# Two helices against a PepSY-like domain

The target is a beta-lactamase-inhibitor-like PepSY-like domain-containing protein from Bacteroidota, and the binder is a 64-residue miniprotein. Every structure and every outcome below was produced by a structure prediction model, and none of it has been measured in a laboratory.

Target sequence: MKRFIIFLFAFPYILFAQDQLTFSDILKIKNQDIFLKTVIEKGYSEGNSTANKLYYGLGLSKDKSEATDWAEFTTLNSEFYFEQSNLEYVRKYSEGKCYYDQIVSEIKSTCEYNKVMKHSSNRNGSVNFTTYKCSGAKYKGYLGFAQVDGNGVLQLFPK

Starting binder sequence: MSEEEKKKEKLKMFKELMAFIKKNLKKRYKRQSKGKDKEEKKKLYQKFIKRFKFYYERHKPLLN

In silico complex, binder last:
Amino acid sequence: MKRFIIFLFAFPYILFAQDQLTFSDILKIKNQDIFLKTVIEKGYSEGNSTANKLYYGLGLSKDKSEATDWAEFTTLNSEFYFEQSNLEYVRKYSEGKCYYDQIVSEIKSTCEYNKVMKHSSNRNGSVNFTTYKCSGAKYKGYLGFAQVDGNGVLQLFPK
Amino acid sequence: MSEEEKKKEKLKMFKELMAFIKKNLKKRYKRQSKGKDKEEKKKLYQKFIKRFKFYYERHKPLLN
Repeated sequence: MKRFIIFLFAFPYILFAQDQLTFSDILKIKNQDIFLKTVIEKGYSEGNSTANKLYYGLGLSKDKSEATDWAEFTTLNSEFYFEQSNLEYVRKYSEGKCYYDQIVSEIKSTCEYNKVMKHSSNRNGSVNFTTYKCSGAKYKGYLGFAQVDGNGVLQLFPK
Repeated sequence: MSEEEKKKEKLKMFKELMAFIKKNLKKRYKRQSKGKDKEEKKKLYQKFIKRFKFYYERHKPLLN
């Protein structure tokens, strides 16, 4: 009885401290429902979404216009986007752990290189992404990565 | 290490983080402001000032 109670209180704290986006999470994003399930499970909160585009963020500001990390989903074409801020800081102060770097490493080692593709957005402007075709992905298209002004970005190119 | 030394280390870490953030926001502003008119540049600049303040307030607790 006593040991069971102590274990329950300790176990939840450990689980919440380790909940970061993974390559496996991304591969499973078939549609909007899976995207939402994924970001909610990772602790993202809804930002200022529109009819056409869902915005989710970690550490959202009061007016929801700023976050440390972003996740976005475009409803028309099932395009998704993830951003981790301040990679140099994360690398220096997180004991070398950086989920963007881990995901990029897995893309490079397990997926087939496609080509450099350009994507334009209000958030990042025009950016060149290194894109890959990942077998086993539930989404359609190519997964691209880039570093933009010290941030790590992942972008689905739906076709 | 003394409490004073711990406070100095936290201040150093915070200053380094904010310098990195400022540098990257300046790069992004410079890149995104190309080709914009004066009014668009002004609006963009205010957006980046707001973003810098957000990061400052979010990381300020590192000093505690």

## Helix 1 and the Asp149 loop

The first round makes two changes in the binder's helix 1, F20H/K27P. The pair ranks lower than the starting design, which therefore remains the working design. The model settles on no reliable placement against the target for either version, so there are no contacts to compare. A likely reason lies in the binder itself: proline fits poorly inside a helix, and K27P puts one in the middle of helix 1. What F20H contributes can't be separated from that.

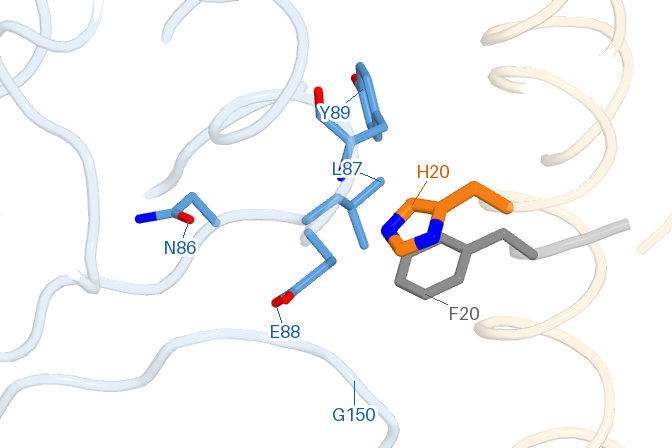
F20H on binder helix 1, with the old side chain in gray, the new one in orange, and target residues including Asn86, Glu88 and Tyr89 in blue. Dashes in these pictures mark polar contacts in a single prediction; the text counts only contacts that most of the models share.

The next round makes a single change on the same helix, R28W. It ranks far higher than the starting design and becomes the working design. Arg28 had no dependable position at the target, whereas Trp28 rests against Asp149, in a target loop. The broad tryptophan may offer more surface to settle there, but one contact with an acidic residue is a thin explanation for so large a gain. The clearer difference is that the model now commits to a docked arrangement.

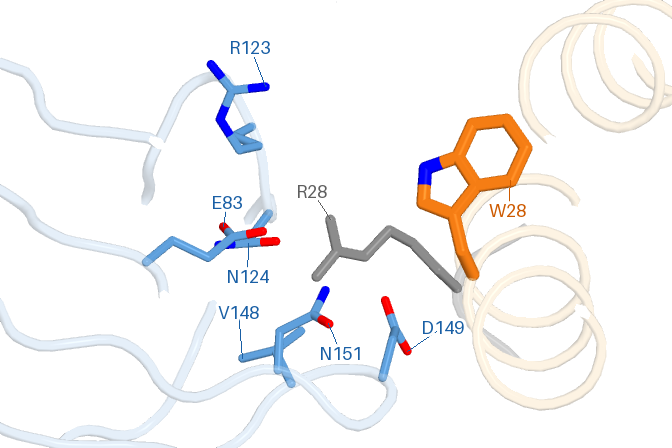
R28W on binder helix 1, drawn with target residues Arg123, Asn124, Asp149 and Asn151.

## The face toward Glu88, Tyr89 and Tyr93

Further up helix 1, the third round combines M13R/F20L. The modelled interface improves, and both changes are carried forward. The contacts say little about why. Residue 13 sits against the target's Tyr93 both as methionine and as arginine, and residue 20 touches Glu88 and Tyr89 both as phenylalanine and as leucine. All three target residues lie on one helix. The smaller leucine may simply fit more easily there, but this round can't divide the gain between the two changes.

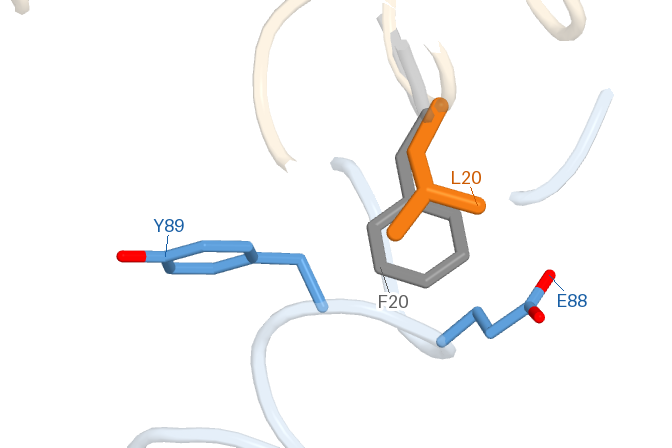
F20L on binder helix 1, drawn with target residues Glu88 and Tyr89.

Round four returns to position 28 and also reaches helix 2, with W28R/Y55L. The pair comes out ahead in the prediction and is kept, so residue 28 is once again the arginine of the starting sequence. Trp28 only rested against Asp149. Arg28 keeps that contact and adds a salt bridge to Asp149, a hydrogen bond to Asn124 and another to the backbone of Arg123. A positive charge beside an acidic residue is a plausible source of the gain. On helix 2, Leu55 touches the target's Thr68 just as Tyr55 did. Some contacts elsewhere disappear, including a salt bridge between the binder's Lys50 and the target's Asp63, so the improvement isn't a matter of adding contacts everywhere.

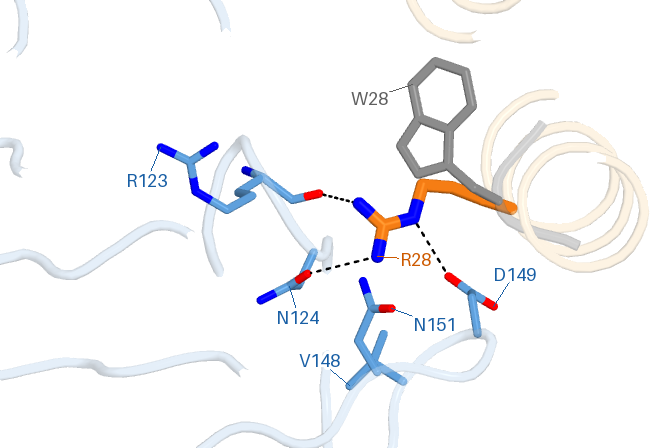
W28R on binder helix 1, drawn with target residues Arg123, Asn124, Asp149 and Asn151.

The fifth round tries R13M/L20K. Computed binding goes down sharply, and the working design is unchanged. Arg13 had been lying against both Tyr89 and Tyr93, and Met13 reaches only Tyr93. Lys20 gains a salt bridge with Glu88 but gives up Tyr89, while the binder's Lys23 loses its own salt bridge with Glu88. The new charge pair may therefore partly replace an old one. With two changes made together, the blame can't yet be assigned.

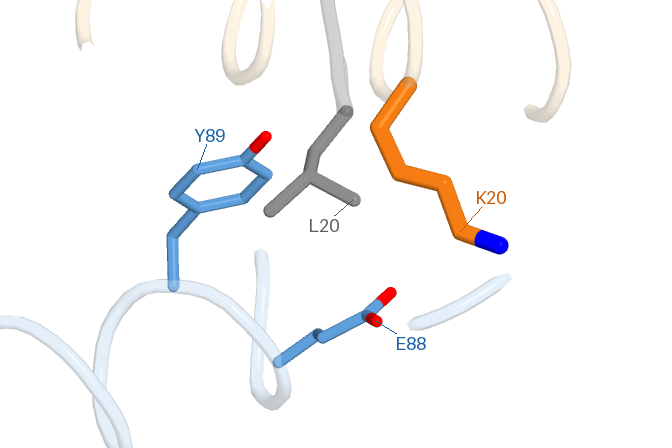
L20K on binder helix 1, drawn with target residues Glu88 and Tyr89.

Round six makes R13M alone. By itself it is predicted to be strongly deleterious, and Arg13 stays. The one listed difference is again the lost contact with Tyr89. Arginine's long, charged side chain can lie well against aromatic rings, which may be what methionine fails to replace. This also shows that R13M is enough to account for a large drop like the previous one, leaving the effect of L20K open.

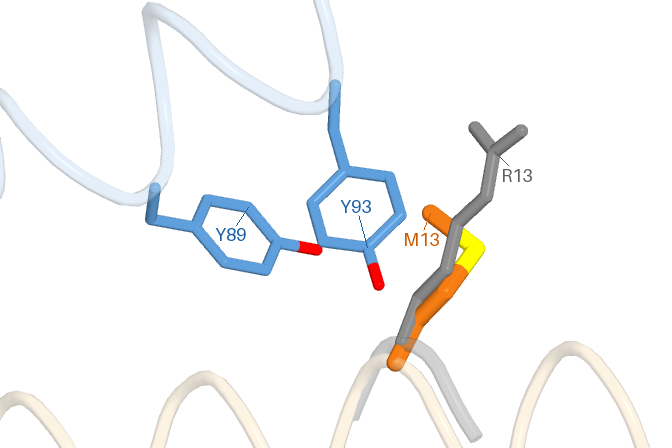
R13M on binder helix 1, drawn with target residues Tyr89 and Tyr93.

## Asp149 on one side, Ala67 on the other

Round seven changes one residue on each helix, N24S/F54R. The pair ranks far lower, and neither change is kept. Asn24 had rested against Asp149, while Phe54, on helix 2, had covered Ser61, Glu66 and Ala67 in the target's loops. With both replaced, the model no longer finds a trustworthy placement. Swapping a greasy aromatic ring for a charged arginine is a reasonable suspect, though the smaller Ser24 may share in the loss.

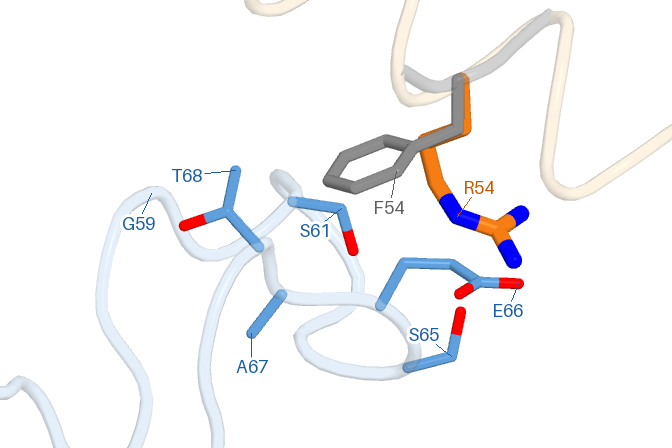
F54R on binder helix 2, with the variant laid onto the earlier design's pose beside target residues Ser61, Glu66, Ala67 and Thr68.

The eighth round goes back to helix 1 with K27R/R31S. The modelled interface deteriorates badly, and the working design stands. Lys27 had only grazed Asp149. Arg31 was doing more, with a salt bridge to Asp149 and a hydrogen bond to the backbone of Asn124. Serine is short and uncharged, so it can't supply that salt bridge, and its loss probably matters more than the exchange of one positive residue for another at position 27. Once more, no convincing docked arrangement survives.

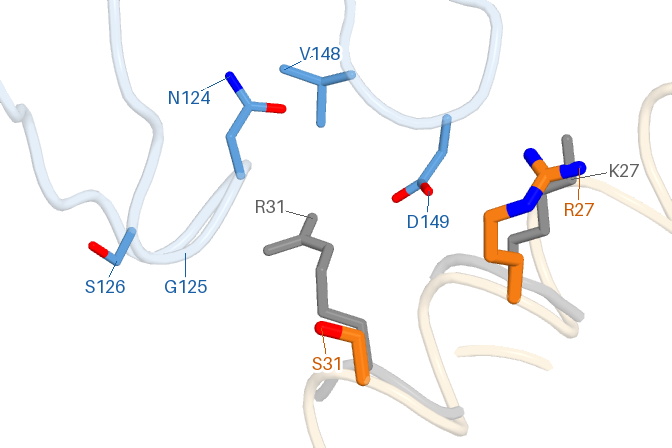
R31S and K27R on binder helix 1, drawn with target residues Asn124, Ser126, Val148 and Asp149.

Round nine pairs two milder substitutions, R13K/F54Y. It comes out behind in the prediction, and the working design is retained. Tyr54 keeps all of Phe54's contacts, adds Thr68, and forms hydrogen bonds to the backbones of Gly59 and Thr68. Against that, the binder's Arg58 loses its hydrogen bond to the Gly59 backbone, and Lys13 touches Tyr93 but not Tyr89. Lysine keeps the positive charge but lacks arginine's flat end group, so charge alone may not be what position 13 needs. The round doesn't show which change costs more.

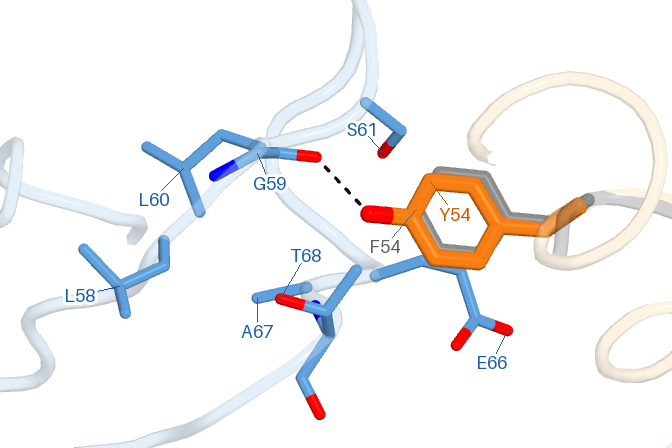
F54Y on binder helix 2, drawn with target residues Gly59, Ser61, Glu66, Ala67 and Thr68.

The tenth round joins L17M/F54R. Its rank falls a long way, and both changes are dropped. Leu17 had touched Asn86 and Tyr89, and Phe54 had its usual place over Ser61, Glu66 and Ala67. None of these contacts can be read with confidence in the variant. Methionine is a fairly gentle replacement for leucine, so the loss of the aromatic residue at 54 is again the likelier problem, but the pairing prevents a firm verdict.

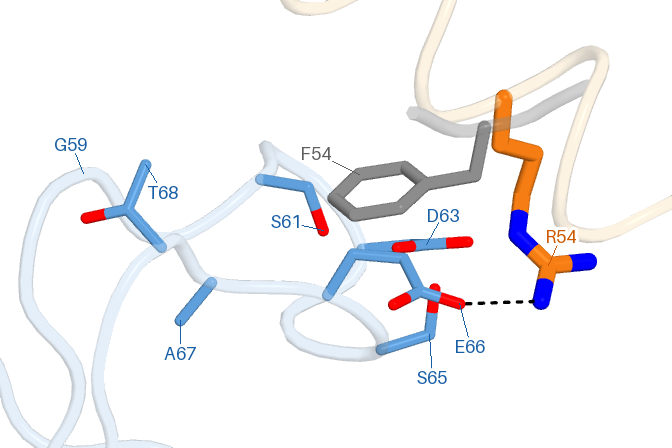
F54R on binder helix 2, drawn with target residues Ser61, Asp63, Glu66, Ala67 and Thr68.

## Position 20 and its neighbors

Round eleven changes two helix 1 residues, L20M/N24V. Predicted binding drops steeply, and the working design carries on unaltered. Yet the changed residues keep their listed partners: Met20 still touches Glu88 and Tyr89, and Val24 still rests against Asp149. The losses are nearby, where Arg13 parts from Tyr89, Glu16 from Tyr93 and Leu17 from Asn86. Helix 1 may sit slightly differently, but the contacts don't reveal which substitution is responsible.

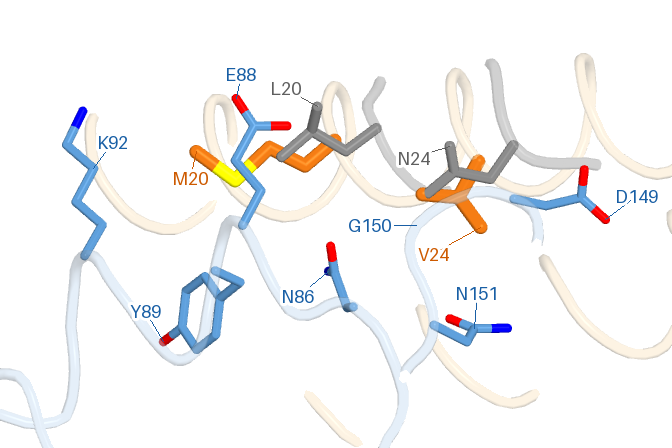
L20M and N24V on binder helix 1, drawn with target residues Asn86, Glu88, Tyr89 and Asp149.

The twelfth round moves to helix 2 with L55I/R58H. The pair is predicted to be neutral, and the working design is left as it is. Ile55 no longer holds a steady contact with Thr68. His58 stays against Gly59 and Thr68 but loses Arg58's hydrogen bond to the Gly59 backbone. New hydrogen bonds appear elsewhere, from Arg31 to the backbone of Ser126 and from Gln32 to the backbone of Asn124. These may offset the losses.

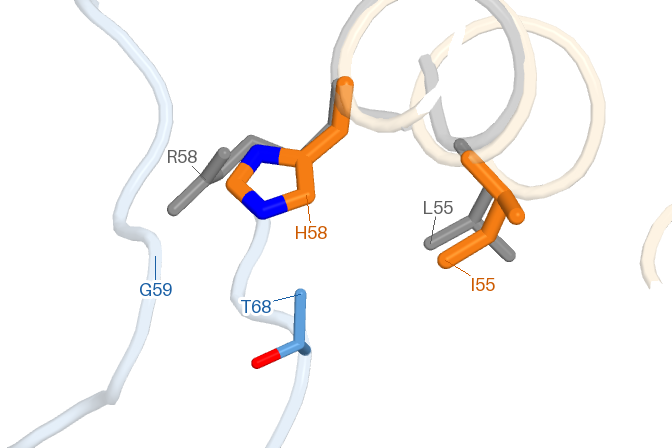
R58H and L55I on binder helix 2, drawn with target residues Gly59 and Thr68.

Round thirteen tests L20F alone, restoring the starting residue in the current setting. It ranks lower, and Leu20 remains. Phenylalanine touches the same Glu88 and Tyr89 as leucine, so the contact list doesn't explain the drop. The bulkier ring may fit less comfortably.

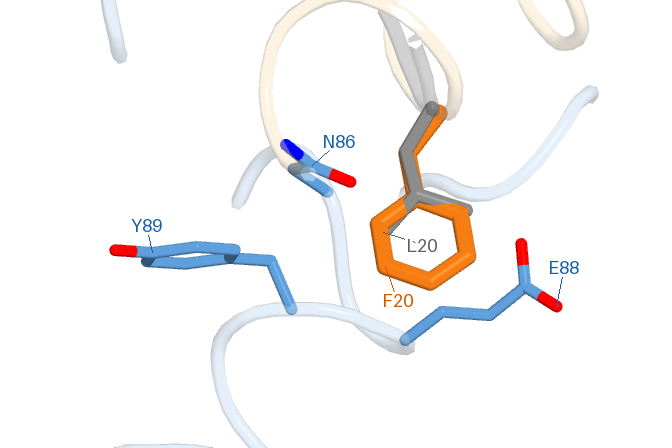
L20F on binder helix 1, drawn with target residues Asn86, Glu88 and Tyr89.

Round fourteen puts histidine at the same place, L20H. This too is predicted to be deleterious, and leucine keeps its position. His20 retains both contacts and even adds a hydrogen bond to Glu88. That bond evidently doesn't make up for whatever is lost in the model, perhaps because a more polar side chain gives up some of leucine's greasy character beside Tyr89.

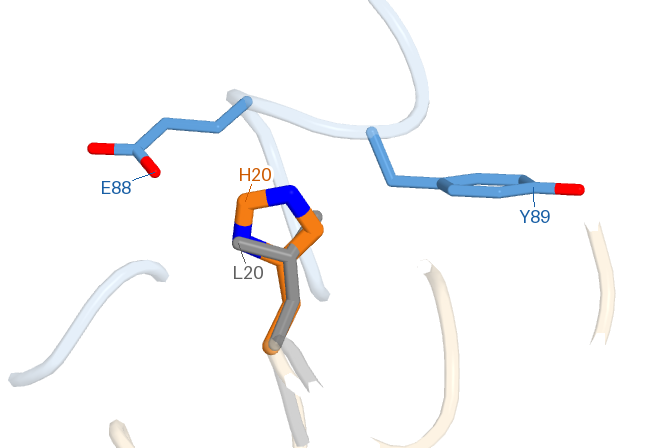
L20H on binder helix 1, drawn with target residues Glu88 and Tyr89.

## From Asn86 to the far loops

Round fifteen introduces I21T/Q32L on helix 1. The modelled interface improves, and both changes enter the working design. Ile21 had rested against Asn86, and Thr21 forms a hydrogen bond with it instead, a sensible match between polar side chains. Leu32, like Gln32, only skims the target near Arg123 and Asn124, now touching Gly125 as well. Leu17 gives up its contact with Asn86. The hydrogen bond is the more visible gain, but the two changes were never tested apart.

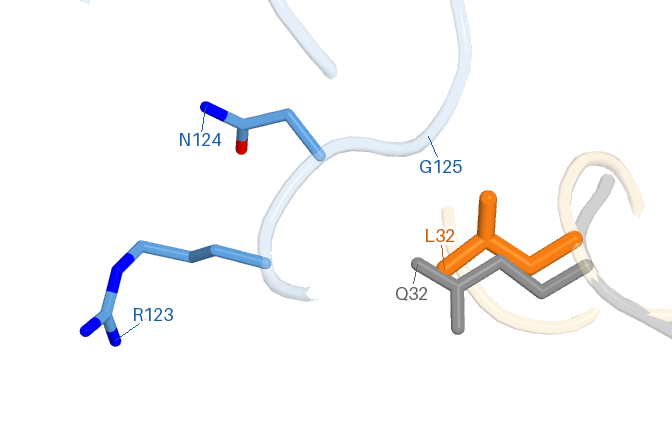
Q32L on binder helix 1, drawn with target residues Arg123, Asn124 and Gly125.

Round sixteen makes F54K alone on helix 2. It ranks lower, and Phe54 is retained. Lys54 finds polar partners, with a salt bridge to Asp63 and a hydrogen bond to Ser65, but it leaves Ser61 and Ala67. Elsewhere, Arg51 loses its hydrogen bonds to the backbones of Ala67 and Thr68, and Lys23 loses its salt bridge with Glu88. One new charge pair probably can't repay the lost greasy cover and the disturbance around it.

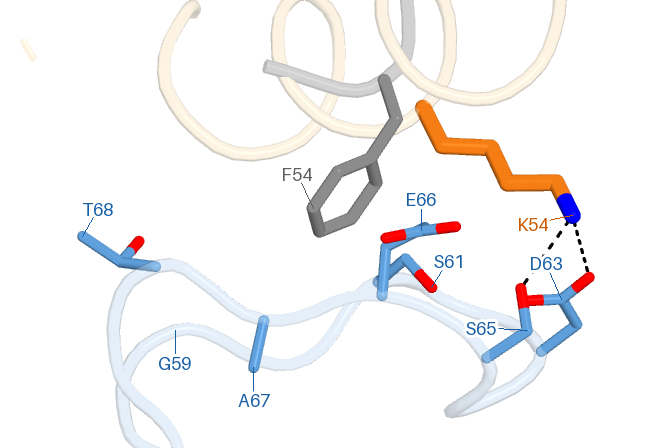
F54K on binder helix 2, drawn with target residues Ser61, Asp63, Ser65, Glu66 and Ala67.

The best-ranked design is therefore the one from round fifteen, and the prediction places it far above the start. It differs from the starting sequence by M13R, F20L, I21T, Q32L and Y55L.

Final binder sequence: MSEEEKKKEKLKRFKELMALTKKNLKKRYKRLSKGKDKEEKKKLYQKFIKRFKFLYERHKPLLN

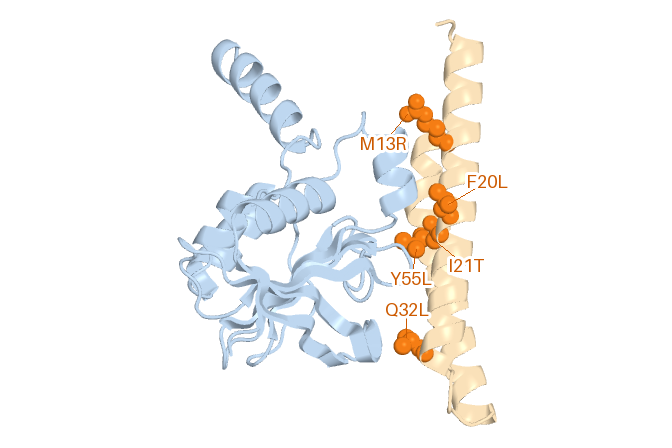
The whole final complex, with the target in pale blue, the binder in pale orange, and the side chains that differ from the start as orange spheres.

## What this target wants from a binder

The predictions favor a helix 1 that places arginine at 13, against Tyr89 and Tyr93. Methionine alone costs a great deal there, and lysine did poorly in a paired test. Position 20 favors leucine beside Glu88 and Tyr89: phenylalanine and histidine each rank lower on their own, and methionine and lysine appear only in pairs that fell far.

Near Asp149, positive charge looks valuable. Arg28 and Arg31 both form salt bridges with it in the final model, though each was tested there only alongside another change. Arg28 was also present at the start, when no reliable docking emerged, so it depends on its surroundings. Asn24 is best left alone for now, since both pairs that replaced it ranked far lower. At 21, threonine's hydrogen bond to Asn86 is promising but not isolated.

On helix 2, position 54 calls for phenylalanine over Ser61, Glu66 and Ala67. Lysine is worse by itself, arginine fell far in two pairs, and tyrosine's extra hydrogen bonds didn't rescue its pair. Positions 55 and 58 look more forgiving, at least when changed together. Arg51, which was never varied, links Glu66 to the backbones of Ala67 and Thr68 in the final model and seems worth keeping.

The broader caution is that a new hydrogen bond or salt bridge isn't a gain in itself. At positions 20 and 54, polar replacements found new partners and still ranked lower.